Substitutions in a minibinder against a Burkholderiaceae phospholipid-binding protein

The target is a phospholipid-binding protein from Burkholderiaceae.

Target sequence: MLFIASAAAVLPTSHGVAAESTFTVSNMDLAPGKTIGRDLLFDQSECKGGNHSPQISWRGAPANTRSFAVTIFDPDAPGRGWWHWAVAGIPAGTDGLPNNASASGALRKMGAVEARNDWDTDGYGGPCPPAGKPHRYVVTVYALGSNDLRLRQGTPALMFEHEIRTAAIASAEFTFTYGR

Starting binder sequence: NKKAIKKQVKKEVKKLRKMFADSVKDSVKQKAYFGKGVTPQDVLAKKGEGFEEGIEDQTEAREEKLLAAQ

A model of the two together, with the target as the first chain:
Amino acid sequence: MLFIASAAAVLPTSHGVAAESTFTVSNMDLAPGKTIGRDLLFDQSECKGGNHSPQISWRGAPANTRSFAVTIFDPDAPGRGWWHWAVAGIPAGTDGLPNNASASGALRKMGAVEARNDWDTDGYGGPCPPAGKPHRYVVTVYALGSNDLRLRQGTPALMFEHEIRTAAIASAEFTFTYGR
Amino acid sequence: NKKAIKKQVKKEVKKLRKMFADSVKDSVKQKAYFGKGVTPQDVLAKKGEGFEEGIEDQTEAREEKLLAAQ
């Protein structure tokens, strides 16, 4: 039995299930084919970027979510990859982060904490891959079953990621690429 | 009991310390790749900032959770 899209709001399709939550994350400025703005790029290298953390939107988290976490990871760097950002302690009712949340103080105001990234700075450190092959940057939002990970500002991103994955009950991600 | 809990937590923390040591090795290669060569000692000093405080926090948190489960 198929439901017409115009009637979807009044015709739930199943057996007492209100709607299955599909946890999704997006940013229109980082969609495939978009030019990556210089504001996103790291500010302490040849890229001469603005180092603004991206706006991120999400929806459809599980009802039992106790907090959110956000990471940005480059798997194409040598070794185990390069952590650009790791954030924990985002309140359960949150559905996004504004542009430049890392530097603006928005995360501190909501009680969130940020790791030291692999550029060795606290918070967000943007892309600046060497000239040549583009790198992938995986943006992940985690819905966590706990709000007490006992992570503190400025500890290494490795520890953030480990504790975040241990507490995660769902995740959603998108990938953007950048090369120079 | 508390002694058994502390021993279990110590094993879990040892795993975190190994992950950190491996990440230091990665960072030496990564820093060279991104255009600045450094020694392992330089990487360890910088990457180690806050790590011991984090280990203390995670040790306490794990002990508290295990004691609460008793």
């Amino acid at each position: 039995m198929l439901f017409i899209a115009s009637a979807a709001a009044v015709l739930p399709t199943s057996h007492g299930v209100a709607a299955e939550s599909t946890f999704t994350v997006s940013n229109m400025d980082l969609a495939p084919g978009k030019t990556i703005g210089r504001d996103l790029l790291f500010d302490q290298s040849e890229c001469k970027g603005g180092n603004h953390s991206p706006q991120i939107s999400w929806r459809g988290a599980p009802a039992n979510t106790r907090s959110f976490a956000v990471t940005i990871f480059d798997p194409d760097a040598p070794g185990r990859g390069w952590w650009h950002w790791a954030v924990a302690g985002i309140p359960a009712g949150t559905d996004g982060l504004p542009n430049n949340a890392s530097a603006s103080g928005a995360l501190r105001k909501m009680g969130a904490v940020e790791a030291r990234n692999d550029w060795d700075t606290d918070g967000y450190g943007g892309p600046c891959p060497p000239a040549g092959k583009p790198h992938r940057y995986v943006v992940t939002v985690y819905a966590l079953g706990s709000n007490d990970l006992r992570l503190r500002q400025g500890t290494p991103a490795l520890m953030f990621e480990h504790e975040i994955r241990t507490a995660a009950i769902a995740s959603a991600e998108f990938t953007f690429t950048y090369g120079r | 009991n508390k002694k058994a809990i502390k021993k279990q937590v110590k094993k879990e923390v040892k795993k975190l310390r190994k992950m950190f040591a491996d990440s230091v090795k990665d960072s030496v290669k990564q820093k060279a790749y991104f255009g600045k060569g450094v020694t392992p000692q330089d990487v360890l000093a910088k990457k180690g900032e806050g790590f011991e405080e984090g280990i203390e926090d995670q040790t306490e948190a794990r002990e508290e959770k295990l004691l609460a489960a008793q």

All structures and binding outcomes described here are computed predictions rather than measurements.

1. The first mutant carries F34Y in the binder's first helix, where F34 rests against the target's A77, W82, W119, P129 and P130. Provided F34Y is present, the binder's hold on the target is predicted to loosen. Tyrosine keeps these contacts except A77, and its hydroxyl may be poorly accommodated among such nonpolar neighbors. The starting design remains the running best.

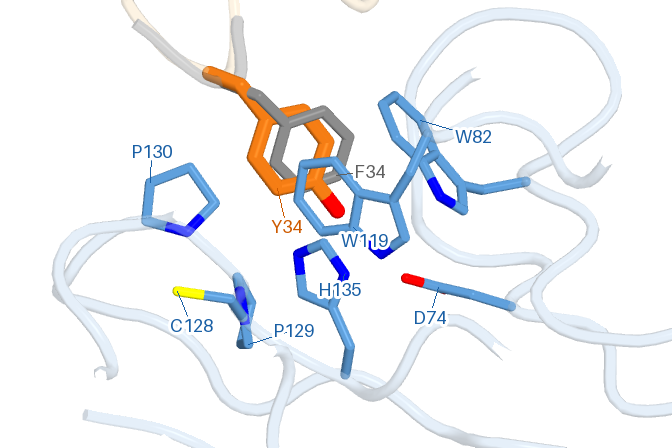
F34Y, with the old side chain in gray, the new one in orange, and target residues including W82, W119, P129 and P130 in blue. The close-ups each come from a single predicted structure, whose polar contacts are dashed; the text goes by what most predictions agree on, which may be fewer bonds.

2. Q58D replaces a second-helix glutamine that hydrogen-bonds to the target backbone at L149 and R150 and lies against target E163. It seems that Q58D, when placed in the running best, is highly unfavorable to predicted binding, and it is dropped. No reliable bound arrangement emerges. Aspartate may be too short for those hydrogen bonds, and E163 may repel its charge.

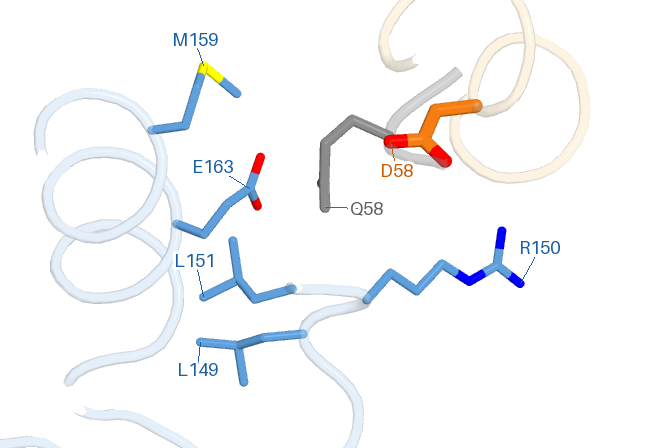
Q58D beside the target's L149, R150 and E163.

3. K29E reverses the charge of a first-helix residue that has no consistent contact with the target. With K29E in place, predicted binding rises. E29 now meets the target's P78, and its negative charge may better suit a loop that also carries R80. This mutant becomes the running best.

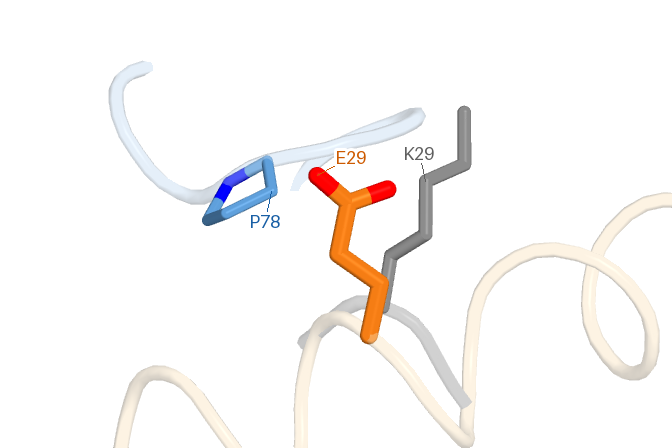
K29E beside the target's P78.

4. This mutant combines L16N and F34Y in the first helix. L16 touches the target's H162, while F34 touches its A77, W82 and W119. In the presence of both substitutions, modelled binding appears greatly diminished, and neither is kept. The binder cannot be placed with confidence. F34Y alone costs less in the starting design, so losing the nonpolar leucine may add to the harm, though L16N is not tested separately.

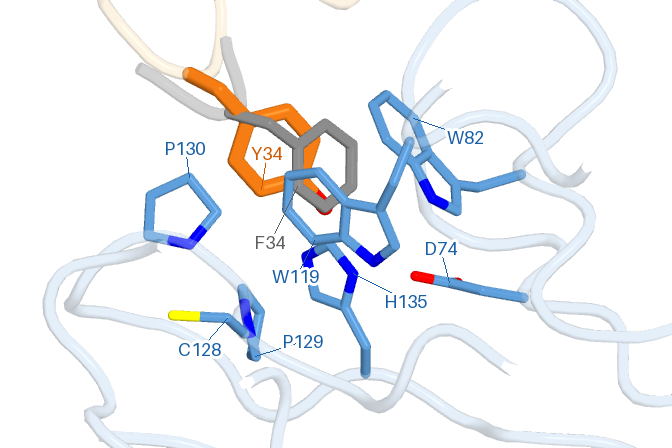
F34Y among the target's W82, W119, P129 and P130.

5. K31W replaces a first-helix lysine that lies against the target's W82, hydrogen-bonds to its D118 backbone and forms a salt bridge with its D120. Provided K31W is present, the binder's hold is expected to tighten greatly. W31 gives up the polar links and nestles against the target's W82 and W119. Burying a broad ring against these tryptophans probably outweighs the losses, which include binder F34's contact with target A77 and binder E49's hydrogen bond to target R116. K31W joins K29E in the running best.

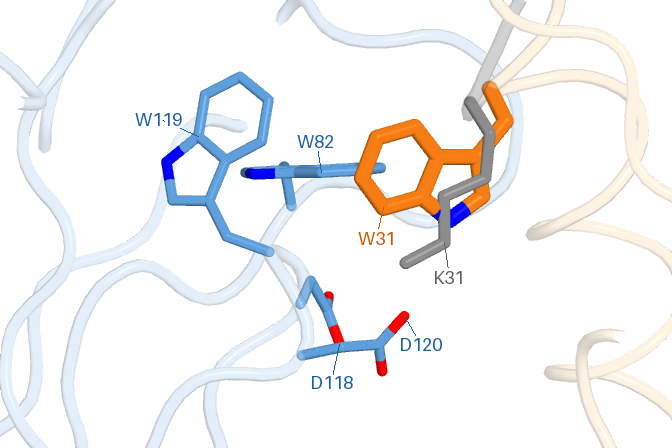
K31W with the target's W82, D118, W119 and D120.

6. W31L and F34V replace first-helix rings that both touch the target's W82 and W119, with F34 also reaching its P130. It seems that this pair, when placed in the running best, is very unfavorable to computed binding, so both rings stay. V34 keeps the same neighbors, but L31 no longer reaches target W119. Smaller aliphatic side chains probably cover this patch less fully, although the loss cannot be assigned to either substitution.

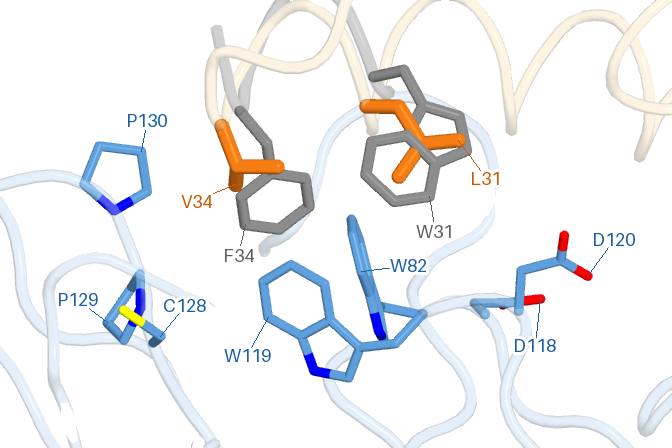
W31L and F34V with the target's W82, W119 and P130.

7. F51I changes a second-helix residue that sits against the target's P156 and M159. With F51I in place, predicted binding falls sharply, and F51 is retained. Isoleucine only grazes P156, while the binder's F20 gains contact with the target's P156, L158 and M159. That adjustment apparently cannot replace the reach and flat face of the original ring.

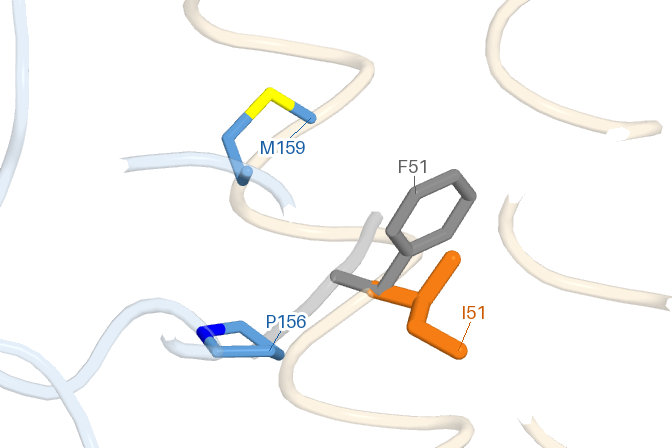
F51I beside the target's P156 and M159.

8. K46S shortens a second-helix lysine that touches the target's D120 and hydrogen-bonds through its own backbone to target R116. In the presence of K46S, modelled binding appears essentially unaffected. Serine keeps the backbone bond and adds hydrogen bonds to R116 and D120, which may merely replace bonds to water. The running best keeps K46.

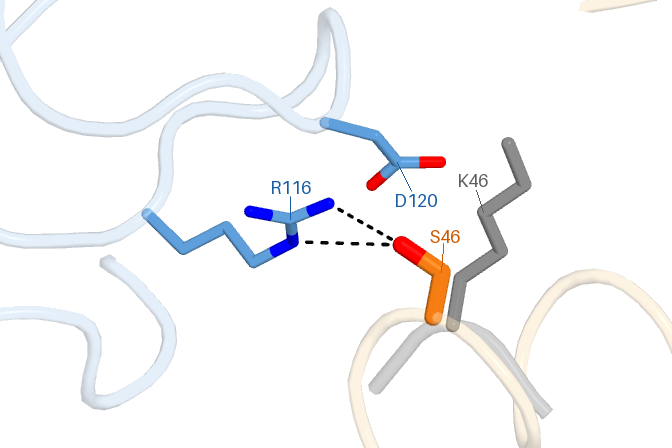
K46S with the target's R116 and D120.

9. G50P and G54F replace glycines in the second helix. G50 only brushes the target's T155 and P156, and G54 its T155 and M159. Provided both substitutions are present, the binder's hold is predicted to tighten. P50 makes only glancing contact, whereas F54 settles against the target's L151, T155, M159 and E163. Nearby, binder K47 moves its salt bridge from target D118 to D120. The ring plausibly fills vacant space, but proline may also reshape the helix, so the gain belongs to the pair. Both enter the running best.

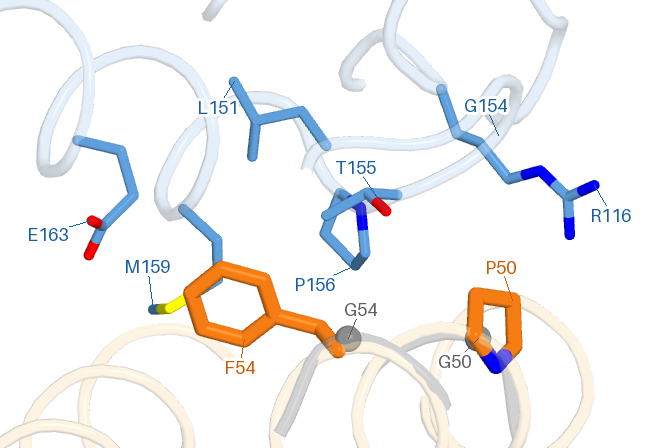
G50P and G54F with the target's L151, T155, P156, M159 and E163.

10. F54L and D57S come together in the second helix. F54 touches the target's L151, T155, M159 and E163, and D57 forms a salt bridge with its R152. It seems that the pair, when placed in the running best, is strongly unfavorable to predicted binding, and it is discarded. Leucine loses target L151 and E163, and serine barely reaches R152. Reduced packing and the missing charge pair could both contribute.

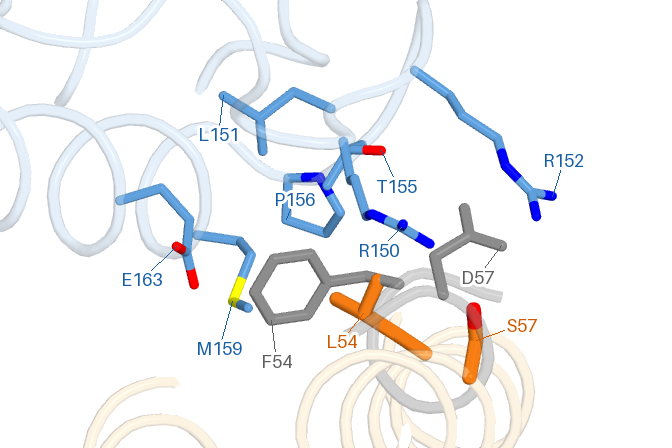
F54L and D57S with the target's L151, R152, T155, M159 and E163.

11. L16S and Y33F alter the first helix. L16 touches the target's H162, while Y33 lies against its P78, P130 and H135 and hydrogen-bonds to H135. With both substitutions in place, computed binding falls, and neither is carried forward. S16 loses H162, and F33 keeps the ring contacts without the hydrogen bond. The salt bridge from binder R62 to target E163 also disappears. Any of these losses may matter.

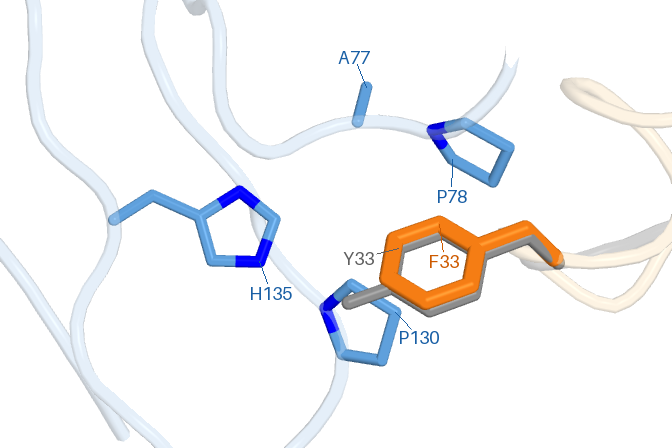
Y33F among the target's A77, P78, P130 and H135.

12. F54I puts a branched side chain in place of the ring lying against the target's L151, T155, M159 and E163. In the presence of F54I, predicted binding appears much diminished, so F54 stays. Isoleucine touches only target P156, and farther away the binder's W31 loses target W119. This single substitution suggests that hydrophobicity is not enough here, and that the ring's size and shape help seat the binder.

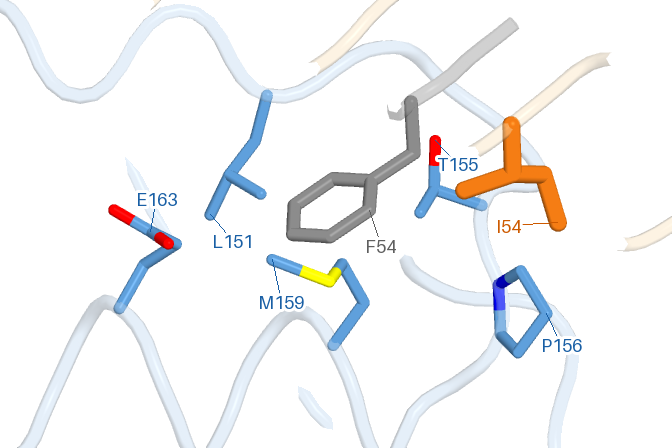
F54I with the target's L151, T155, P156, M159 and E163.

13. D26T replaces a first-helix aspartate that forms a salt bridge with the target's R80 and hydrogen-bonds to that residue's backbone. Provided D26T is present, the binder's grip is expected to hold about steady. Threonine trades those links for contact with target G79, and binder E29 loses target P78. The polar links may bring little net benefit, perhaps because water competes for them. D26 remains in the running best.

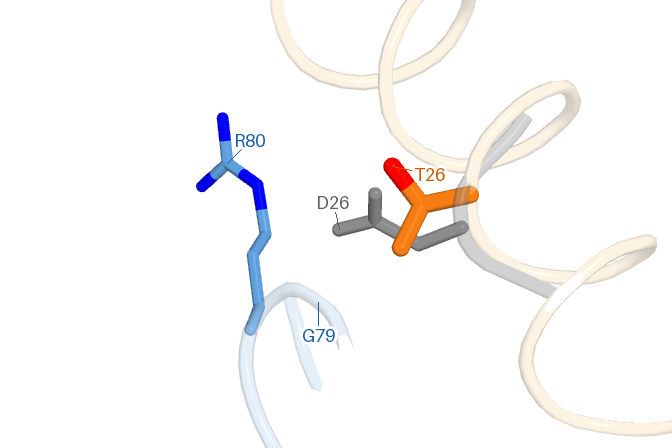
D26T beside the target's G79 and R80.

14. F54K introduces a flexible, charged side chain where phenylalanine meets the target's L151, T155, M159 and E163. It seems that F54K, when placed in the running best, is very unfavorable to modelled binding, and it is set aside. Lysine touches target T155 and P156 and forms no salt bridge with E163. Like leucine and isoleucine, it loses L151 and E163, which again suggests that the site suits a broad ring.

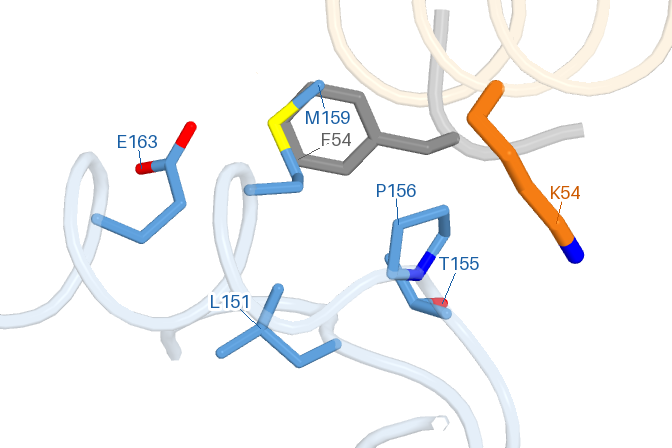
F54K with the target's L151, T155, P156, M159 and E163.

15. F20A removes a first-helix ring that only skims the target's P156 and M159. With F20A in place, predicted binding falls steeply, and F20 is kept. Alanine still brushes M159, and the small change in direct contact does not explain the result. F20 may support the packing between the binder's helices, which would fit the loss of second-helix contacts from K46 to target D120 and from K47 to target P156.

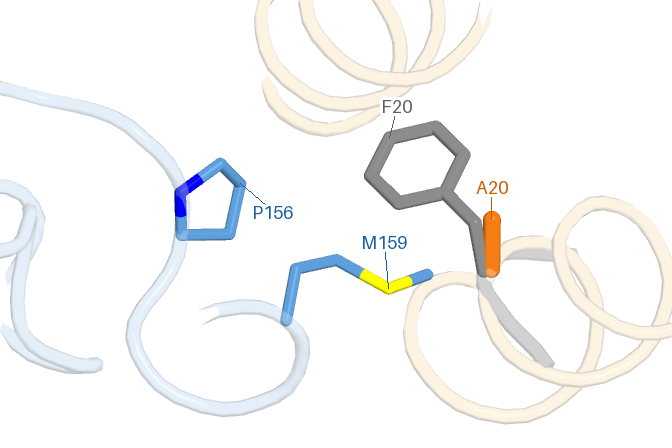
F20A beside the target's P156 and M159.

16. K46Q removes the charge from the lysine that touches the target's D120 and bonds through its backbone to target R116. In the presence of K46Q, computed binding appears about unchanged. Glutamine preserves both interactions. Taken with K46S, this suggests that neither charge nor length matters much here. The running best stays as it is.

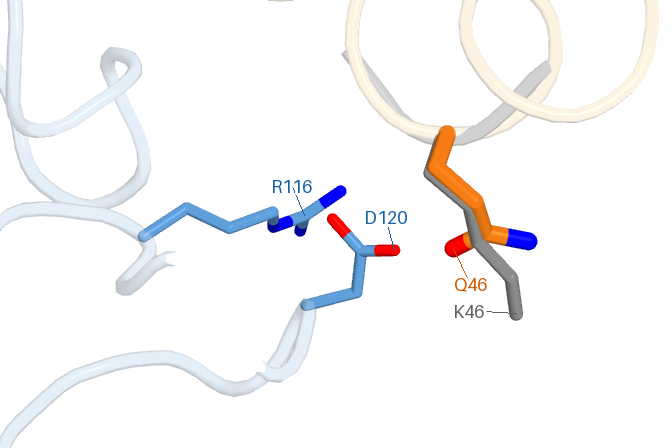
K46Q with the target's R116 and D120.

17. E53F replaces a second-helix glutamate that has only slight contact with the target's R152. Provided E53F is present, the binder's hold is predicted to stay much the same. The new ring lies against R152 but may remain too exposed to add much, and the substitution is not adopted.

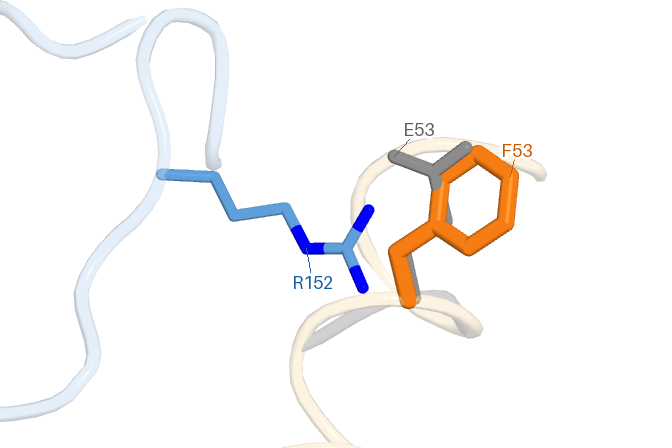
E53F beside the target's R152.

The best design overall carries K29E, K31W, G50P and G54F. It is predicted to bind far better than the starting design, and its interface is modelled with confidence.

Final binder sequence: NKKAIKKQVKKEVKKLRKMFADSVKDSVEQWAYFGKGVTPQDVLAKKGEPFEEFIEDQTEAREEKLLAAQ

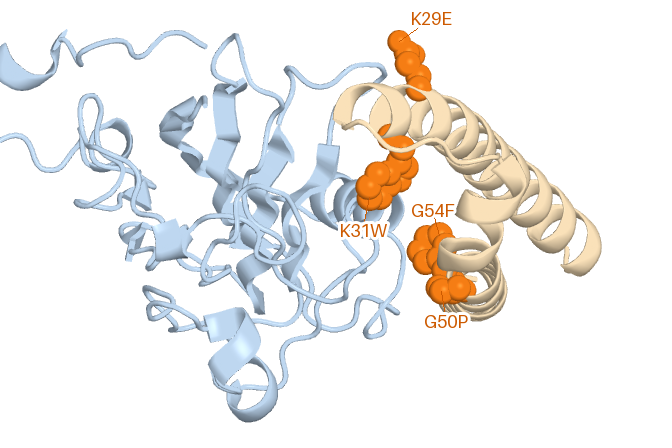
The whole final complex, with the target in pale blue, the binder in pale orange and the side chains that differ from the start as orange spheres.

The predictions favor a binder that covers two target patches with aromatic side chains. On the binder's first helix, W31 and F34 cover the target's W82 and W119, with tryptophan at 31 giving the clearest single gain. On the second helix, F51 and F54 cover the surface around target M159, with F54 extending to L151 and E163. Proline at binder position 50 is favored together with F54, though its own contribution is unknown. The binder's F20 is also worth keeping despite its slight direct contact.

Around these patches, the predictions favor glutamate over lysine at binder position 29 and glutamine at 58, where it bonds to the target backbone. The binder's L16, Y33 and D57 are sensible to retain, but the evidence for them comes only from paired substitutions. Binder positions 26, 46 and 53 tolerate the replacements tried, and new contacts there bring no clear predicted gain. The changes to avoid in the binder are trading the rings at 20, 51 or 54 for aliphatic side chains, shrinking 31 and 34 together, and placing tyrosine at 34, lysine at 54 or aspartate at 58.